# Side-chain edits in a minibinder against a DUF3846 domain-containing protein

Target, a DUF3846 domain-containing protein: MKLYEVGCIVKDVQPKNGEKISLEEAQALVDGYVELVHLNDDNILLCDEEGLLKHKPINTLATIQARGLGWKGSYLVGSVLFLKDKEF

Starting binder: NAGLTEEQARAVVEFLAEELAAGQSEERLAYILKRTLSEENLLFVAEFAVEYARAQGDEKLMRSLRSILRRVHPEIRDRADEIFEANPEEYLSQ

Here is the predicted structure of the unmutated complex.
């Protein structure tokens, strides 16, 4: 699974235990309460559900990646975790 | 690692082209990129912007991409402009 951070930073991340990431791990990575968005081909993304309220900056690479996977929203903000639905 | 890959740089260029086609302003796009790209990544993206606009044969797109990218980090504006000027048109391609 890949963590997209603001500033064009992309990191490979691994779950602490097994194949599935826990809610606690996901919340730490996105720095907030998790919002889940379904994408194409069993892909999902996780982001801060209050990212806009917290005025998090636009994440350009995450927005591009999500749109390439079928996302129809405007812009993603803050850190975004991309994974398979089976991994959450 | 803070550096963009070639694939990512091309994706940023395509993003800019799509947003321009959807009516997004050059000023807002430059502002978004200022928060996103380092100076080094900006210059890398500029190289692929030139390539993309030439491949499209679209002079208006070339001018728009140049206008956006030269505004993102004003202190390196001359370096961004140099990338757009480095490969002049060739009339002698036979």

All structures and binding effects were computed predictions, not measurements.

## 1. p.Ala11Arg

The starting binder served as the first template, the best design so far. The edit p.Ala11Arg replaced a helix 1 alanine that lay against target Ile64. The variant was predicted to perform worse than the template and was dropped. No reliable binding pose emerged, possibly because a long, charged side chain suited the nonpolar Ile64 poorly.

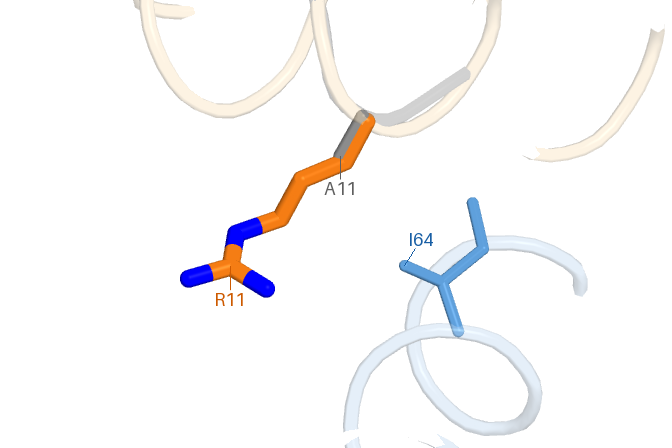
The p.Ala11Arg variant overlaid on the template's pose, with the old side chain in gray, the new one in orange and target Ile64 in blue. The close-ups each come from a single predicted structure, whose polar contacts are dashed; a bond that most other predictions lack is treated as absent in the text.

## 2. p.Val12Ile

The edit p.Val12Ile enlarged a helix 1 valine that only grazed target Leu61 and Ile64. This binder was predicted to bind far more strongly and became the template. Ile12 packed against target Leu61, suggesting that the extra carbon closed a gap between two hydrophobic surfaces.

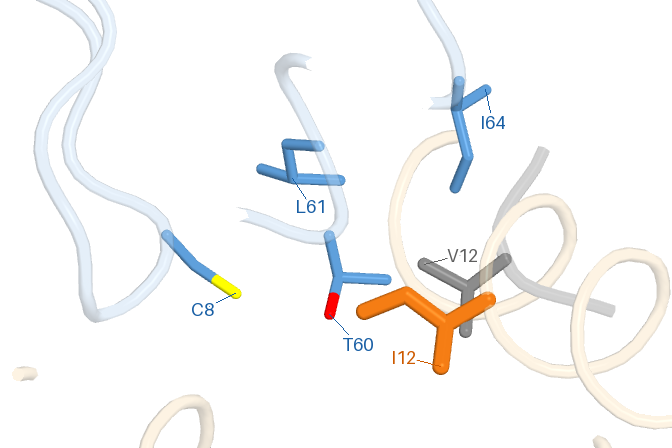
The p.Val12Ile edit with target Cys8, Thr60, Leu61 and Ile64.

## 3. p.Phe15Leu

In helix 1, p.Phe15Leu removed a ring that rested on target Thr60, Ile64 and Tyr75. The edit left the modelled hold on the target much looser, and the template stood. The variant could not be placed with confidence. Leucine, though hydrophobic, probably lacked the breadth to cover this patch.

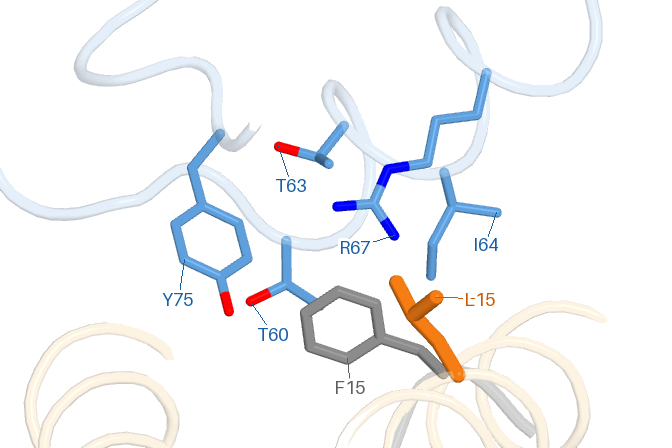
The p.Phe15Leu variant overlaid on the template's pose, near target Thr60, Ile64 and Tyr75.

## 4. p.Glu19Met and p.Ile32Met

This variant combined p.Glu19Met in helix 1 with p.Ile32Met in helix 2. Glu19 had formed a salt bridge with target Arg67 and both hydrogen-bonded to and leaned on target Tyr75, while Ile32 had touched target Ile58 and Tyr75. As a result of the pair, much predicted affinity was lost, and neither edit was kept. No dependable pose was obtained. Loss of the polar bonds, a more flexible side chain at position 32, or both could have been responsible.

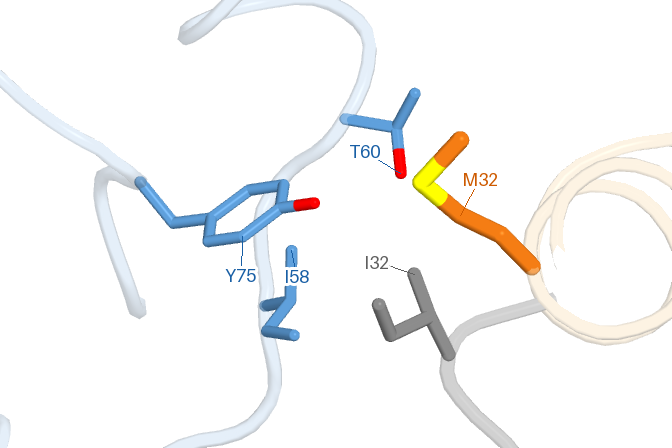
The p.Ile32Met edit with target Ile58, Thr60 and Tyr75.

## 5. p.Ile12Asp and p.Thr36Ser

The edit p.Ile12Asp replaced the isoleucine against target Leu61, and p.Thr36Ser trimmed a helix 2 threonine hydrogen-bonded to target Thr60. Compared with the template, the pair was predicted to reduce affinity sharply and was discarded. The bound arrangement was uncertain. Serine retained a hydroxyl, so burying a charge beside Leu61 seemed the likelier cause, although neither edit was tested alone.

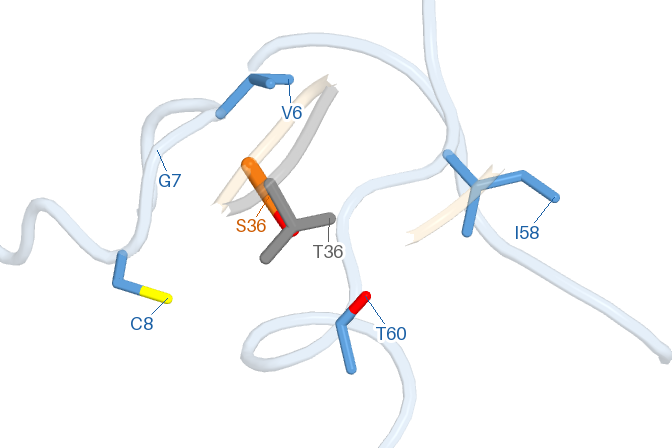
The p.Thr36Ser edit overlaid on the template's pose, near target Cys8, Ile58 and Thr60.

## 6. p.Thr36Ile

The edit p.Thr36Ile kept threonine's branching but removed its hydroxyl, at a position hydrogen-bonded to target Thr60. Against the target, the variant was predicted to perform far worse than the template, which was retained. Ile36 touched target Cys8 and Thr60 but made no hydrogen bond. Nonpolar contact apparently could not replace that polar interaction.

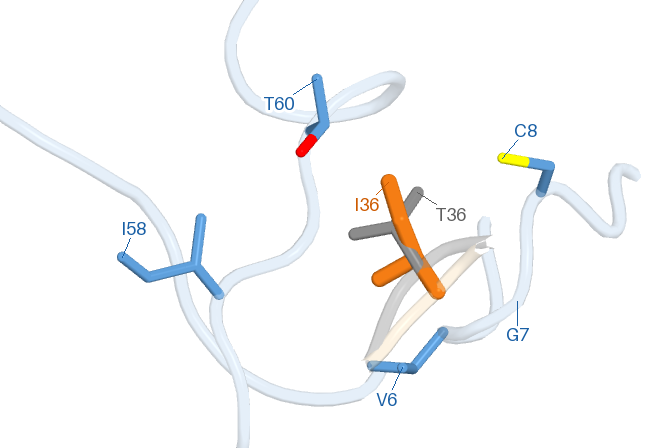
The p.Thr36Ile edit with target Cys8, Ile58 and Thr60.

## 7. p.Gln24Ile

The edit p.Gln24Ile replaced a binder loop glutamine that hydrogen-bonded to target Tyr75. This binder was computed to bind about as strongly as the template and was not adopted. Ile24 only brushed Tyr75. The lost bond probably contributed little, as is common where water can compete for the same groups.

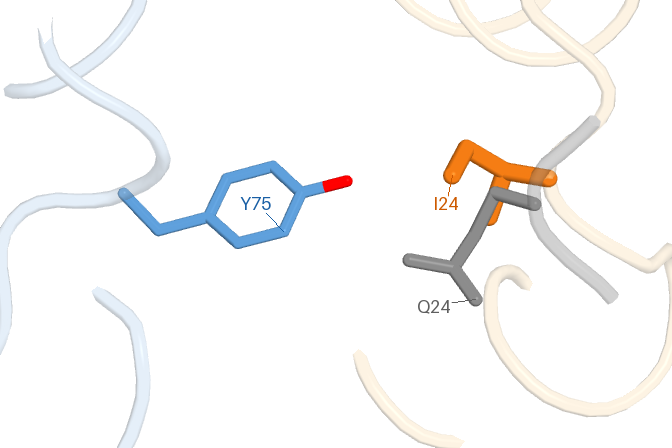
The p.Gln24Ile edit with target Tyr75.

## 8. p.Ala11Leu and p.Arg35Asn

Here p.Ala11Leu enlarged the alanine against target Ile64, and p.Arg35Asn shortened a helix 2 arginine lying on target Pro57. Together they left the predicted hold tighter, and both entered the template. Leu11 and Asn35 kept the same partners. Leucine may have buried more of Ile64, but the gain could not be assigned to either edit.

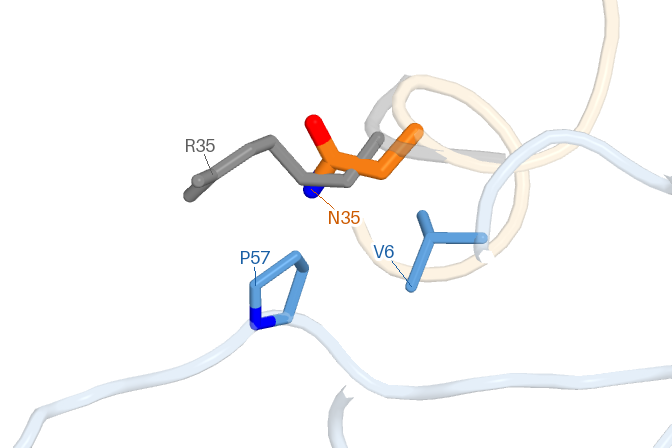
The p.Arg35Asn edit with target Val6 and Pro57.

## 9. p.Leu11Gln

The edit p.Leu11Gln exchanged the leucine on target Ile64 for a polar residue of similar size. Predicted affinity was lost as a result, so Leu11 stayed. Gln11 still reached Ile64, but its amide was probably a poorer match for a hydrocarbon surface. Together with the arginine variant, this pointed to a nonpolar preference at position 11.

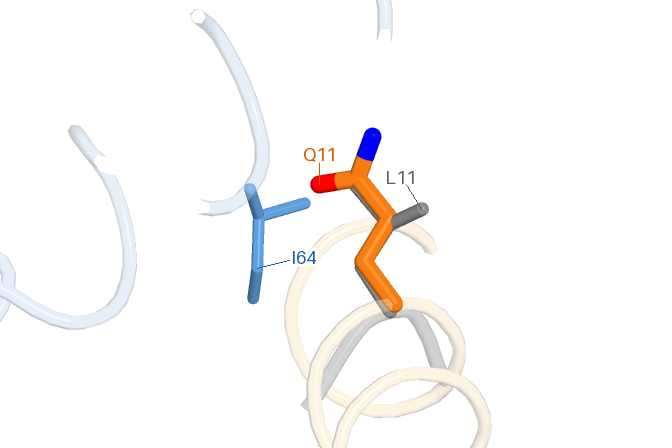
The p.Leu11Gln edit with target Ile64.

## 10. p.Phe15Leu and p.Asn35Ile

This variant paired p.Phe15Leu, at the ring contacting target Thr60, Ile64 and Tyr75, with p.Asn35Ile, at the contact with target Pro57. The pair was predicted to reduce affinity greatly and was set aside. Modelling gave no trustworthy pose. Leu15 alone had produced a large drop in variant 3 and could account for this one, leaving the effect of Ile35 unknown.

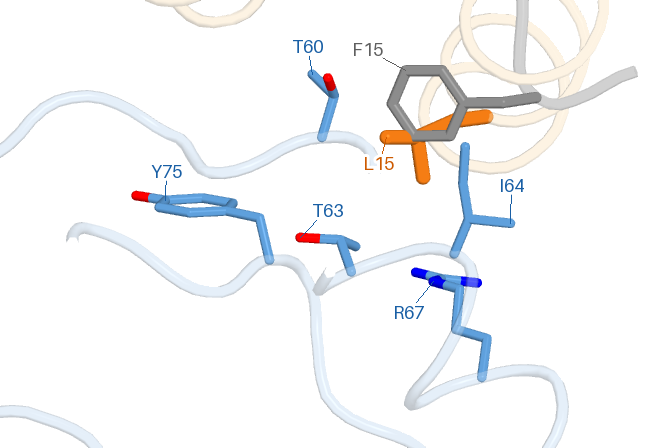
The p.Phe15Leu edit with target Thr60, Ile64 and Tyr75.

## 11. p.Phe15Thr and p.Leu37Val

The edit p.Phe15Thr replaced the ring on target Thr60, Ile64 and Tyr75, while p.Leu37Val shortened a binder loop residue that skimmed target Cys8. The variant performed far worse than the template in the prediction and was not kept. Its placement was unresolved. Small, polar threonine probably left the ring's site unfilled, though a contribution from Val37 could not be excluded.

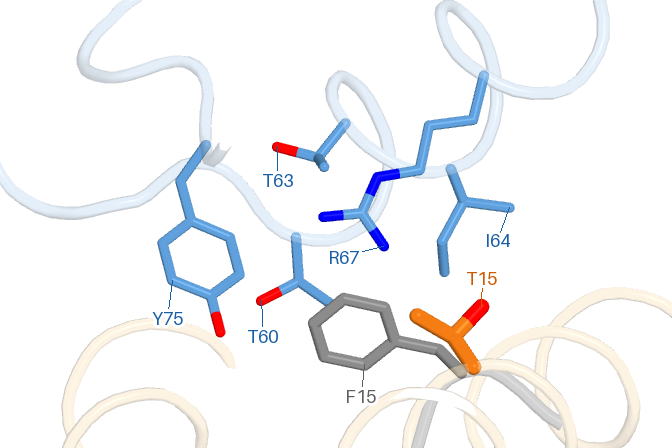
The p.Phe15Thr edit overlaid on the template's pose, near target Thr60, Ile64 and Tyr75.

## 12. p.Tyr31Asn

The edit p.Tyr31Asn altered a helix 2 tyrosine that had no consistent contact with the target. This binder was expected to bind about as strongly as the template, which remained in place. Asn31 likewise found no lasting partner, suggesting that the position lay outside the working interface.

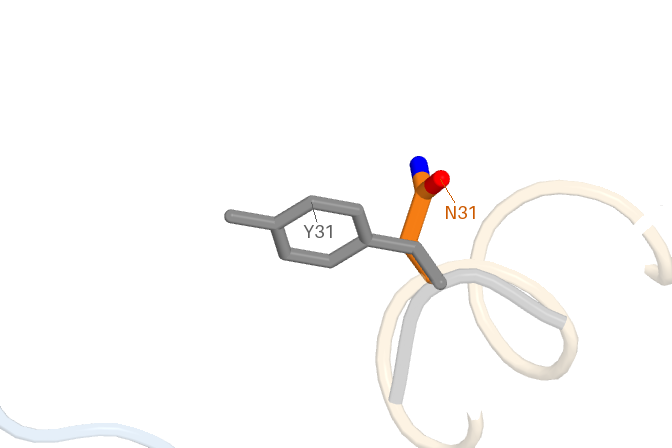
The p.Tyr31Asn edit, with no target residue near enough to be drawn.

## 13. p.Phe15Tyr

The edit p.Phe15Tyr added a hydroxyl to the ring seated against target Thr60, Ile64 and Tyr75. It left the computed hold far looser and was rejected. No convincing pose was found. Aromatic character alone was evidently insufficient, and the hydroxyl may have crowded the site or been buried without a hydrogen-bond partner.

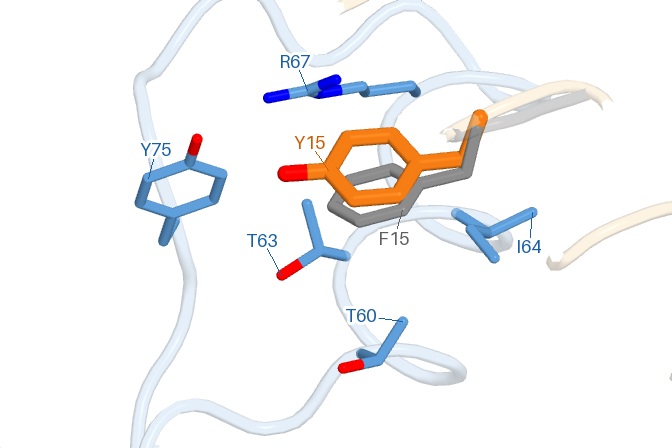
The p.Phe15Tyr variant overlaid on the template's pose, near target Thr60, Thr63, Ile64, Arg67 and Tyr75.

## 14. p.Ile32Val

The edit p.Ile32Val took one carbon from the side chain touching target Ile58 and Tyr75. A large amount of predicted affinity was lost, and the template kept Ile32. Val32 still met Ile58 but no longer reached Tyr75, which suggested that this position needed to bridge both target residues.

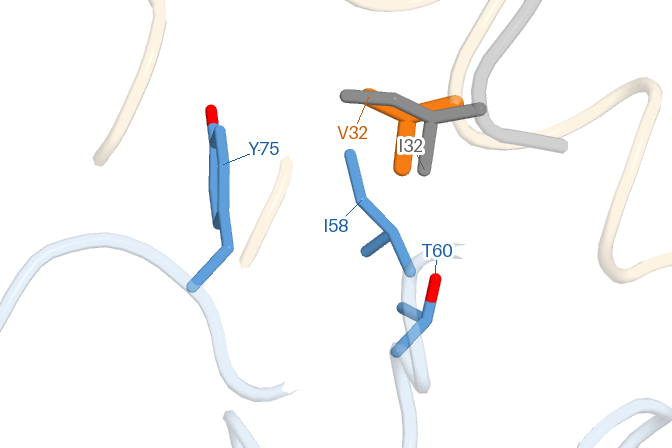
The p.Ile32Val edit with target Ile58, Thr60 and Tyr75.

## 15. p.Thr36Asn

The edit p.Thr36Asn put an amide in place of the threonine that touched and hydrogen-bonded to target Thr60. Compared with the template, it was predicted to enhance affinity and was carried forward. Asn36 preserved both interactions and added hydrogen bonds to the backbone of target Ile58 and Thr60. Its amide, with separate donor and acceptor groups and a longer reach, probably matched that backbone better than a hydroxyl did.

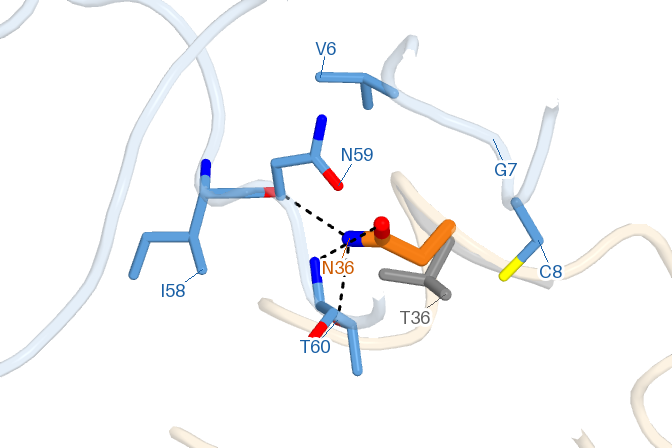
The p.Thr36Asn edit with target Ile58, Asn59 and Thr60.

## 16. p.Gln24Ile

The edit p.Gln24Ile recurred on the updated template, where Gln24 still hydrogen-bonded to target Tyr75. The variant was predicted to perform on par with the template, and glutamine stayed. Ile24 again made only glancing contact with Tyr75, supporting the inference that this bond was dispensable.

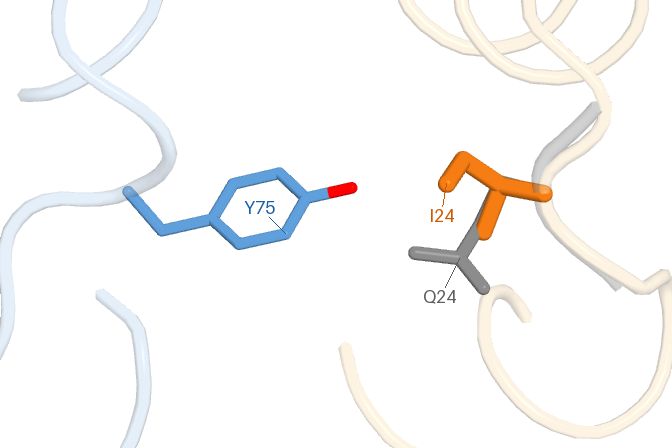
The p.Gln24Ile edit beside target Tyr75.

## 17. p.Phe15Ile and p.Leu29Phe

This variant joined p.Phe15Ile, at the contact with target Thr60, Ile64 and Tyr75, to p.Leu29Phe, at a helix 2 position with no stable target partner. It was predicted to bind much more weakly than the template and was dropped. The complex could not be modelled reliably. Loss of the position 15 ring was a plausible cause, but the bulkier Phe29 might also have disturbed the binder's own packing.

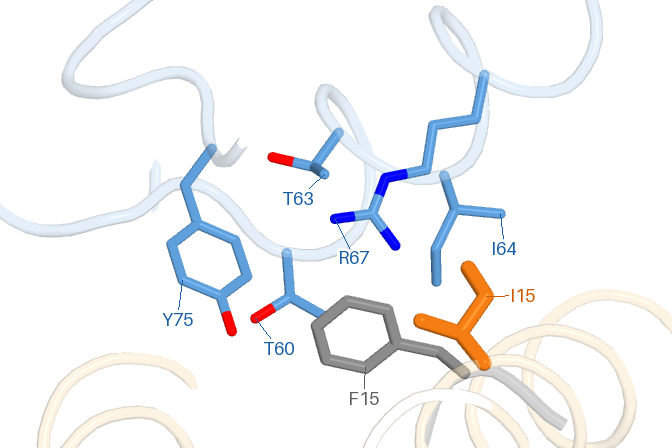
The p.Phe15Ile edit overlaid on the template's pose, near target Thr60, Ile64 and Tyr75.

## 18. p.Gln8Trp

The edit p.Gln8Trp replaced a helix 1 glutamine that rested on target Leu61. It left the predicted hold about as it was, and the template was unchanged. Trp8 spread across target Tyr4, Leu61, Ile64 and Gln65. The contacts did not explain why this wider footprint brought no gain.

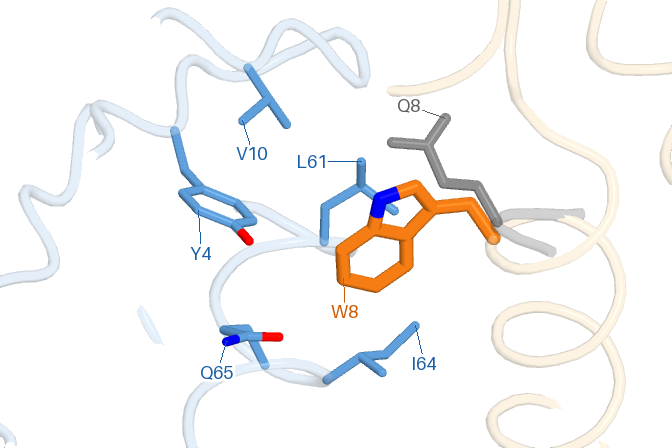
The p.Gln8Trp edit with target Tyr4, Val10, Leu61, Ile64 and Gln65.

## 19. p.Phe15Met

The edit p.Phe15Met substituted a flexible hydrophobic chain for the ring on target Thr60, Ile64 and Tyr75. Predicted affinity fell steeply as a result, and Phe15 was retained. The variant had no well-defined pose. As with the other replacements here, the site appeared to require phenylalanine's particular shape as well as its hydrophobicity.

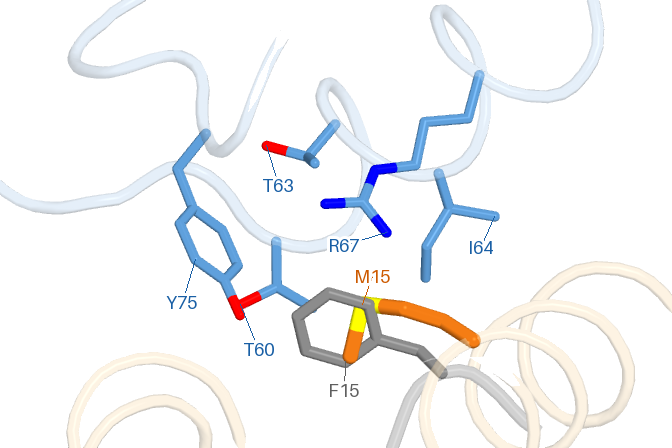
The p.Phe15Met edit with target Thr60, Ile64 and Tyr75.

## The resulting design and the target's preferences

The best design was variant 15, which carried p.Ala11Leu, p.Val12Ile, p.Arg35Asn and p.Thr36Asn. It was predicted to bind far better than the starting binder, and its interface was modelled with confidence.

Final binder: NAGLTEEQARLIVEFLAEELAAGQSEERLAYILKNNLSEENLLFVAEFAVEYARAQGDEKLMRSLRSILRRVHPEIRDRADEIFEANPEEYLSQ

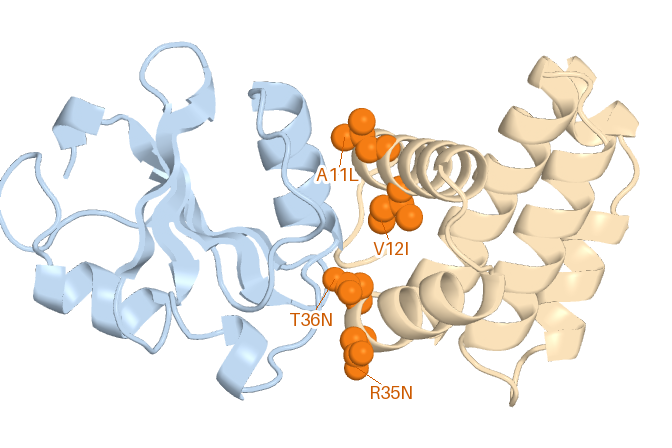
The final complex, with the target in pale blue, the binder in pale orange and the side chains that differ from the start as orange spheres.

The predictions favored a closely fitted hydrophobic face on binder helix 1. Its center was Phe15, against target Thr60, Ile64 and Tyr75, and every variant that replaced it fared far worse. Beside it, the favored residues were isoleucine at position 12, against target Leu61, and a nonpolar side chain such as leucine at position 11, against target Ile64.

On binder helix 2, the predictions favored Ile32, long enough to span target Ile58 and Tyr75, and a hydrogen-bonding residue at position 36, best of all an asparagine reaching the backbone of target Ile58 and Thr60. Binder Glu19 paired with target Arg67, and binder Asn35 and Leu4 touched target Pro57 and Cys8 respectively, but their separate contributions were not established. The edits tried at binder positions 8, 24 and 31 made little difference, even when they added contacts.

The predictions argued against charged or polar residues at position 11, and probably a charge at position 12. They also disfavored replacing Phe15, shortening Ile32 and trading the hydrogen bonds at position 36 for nonpolar contact.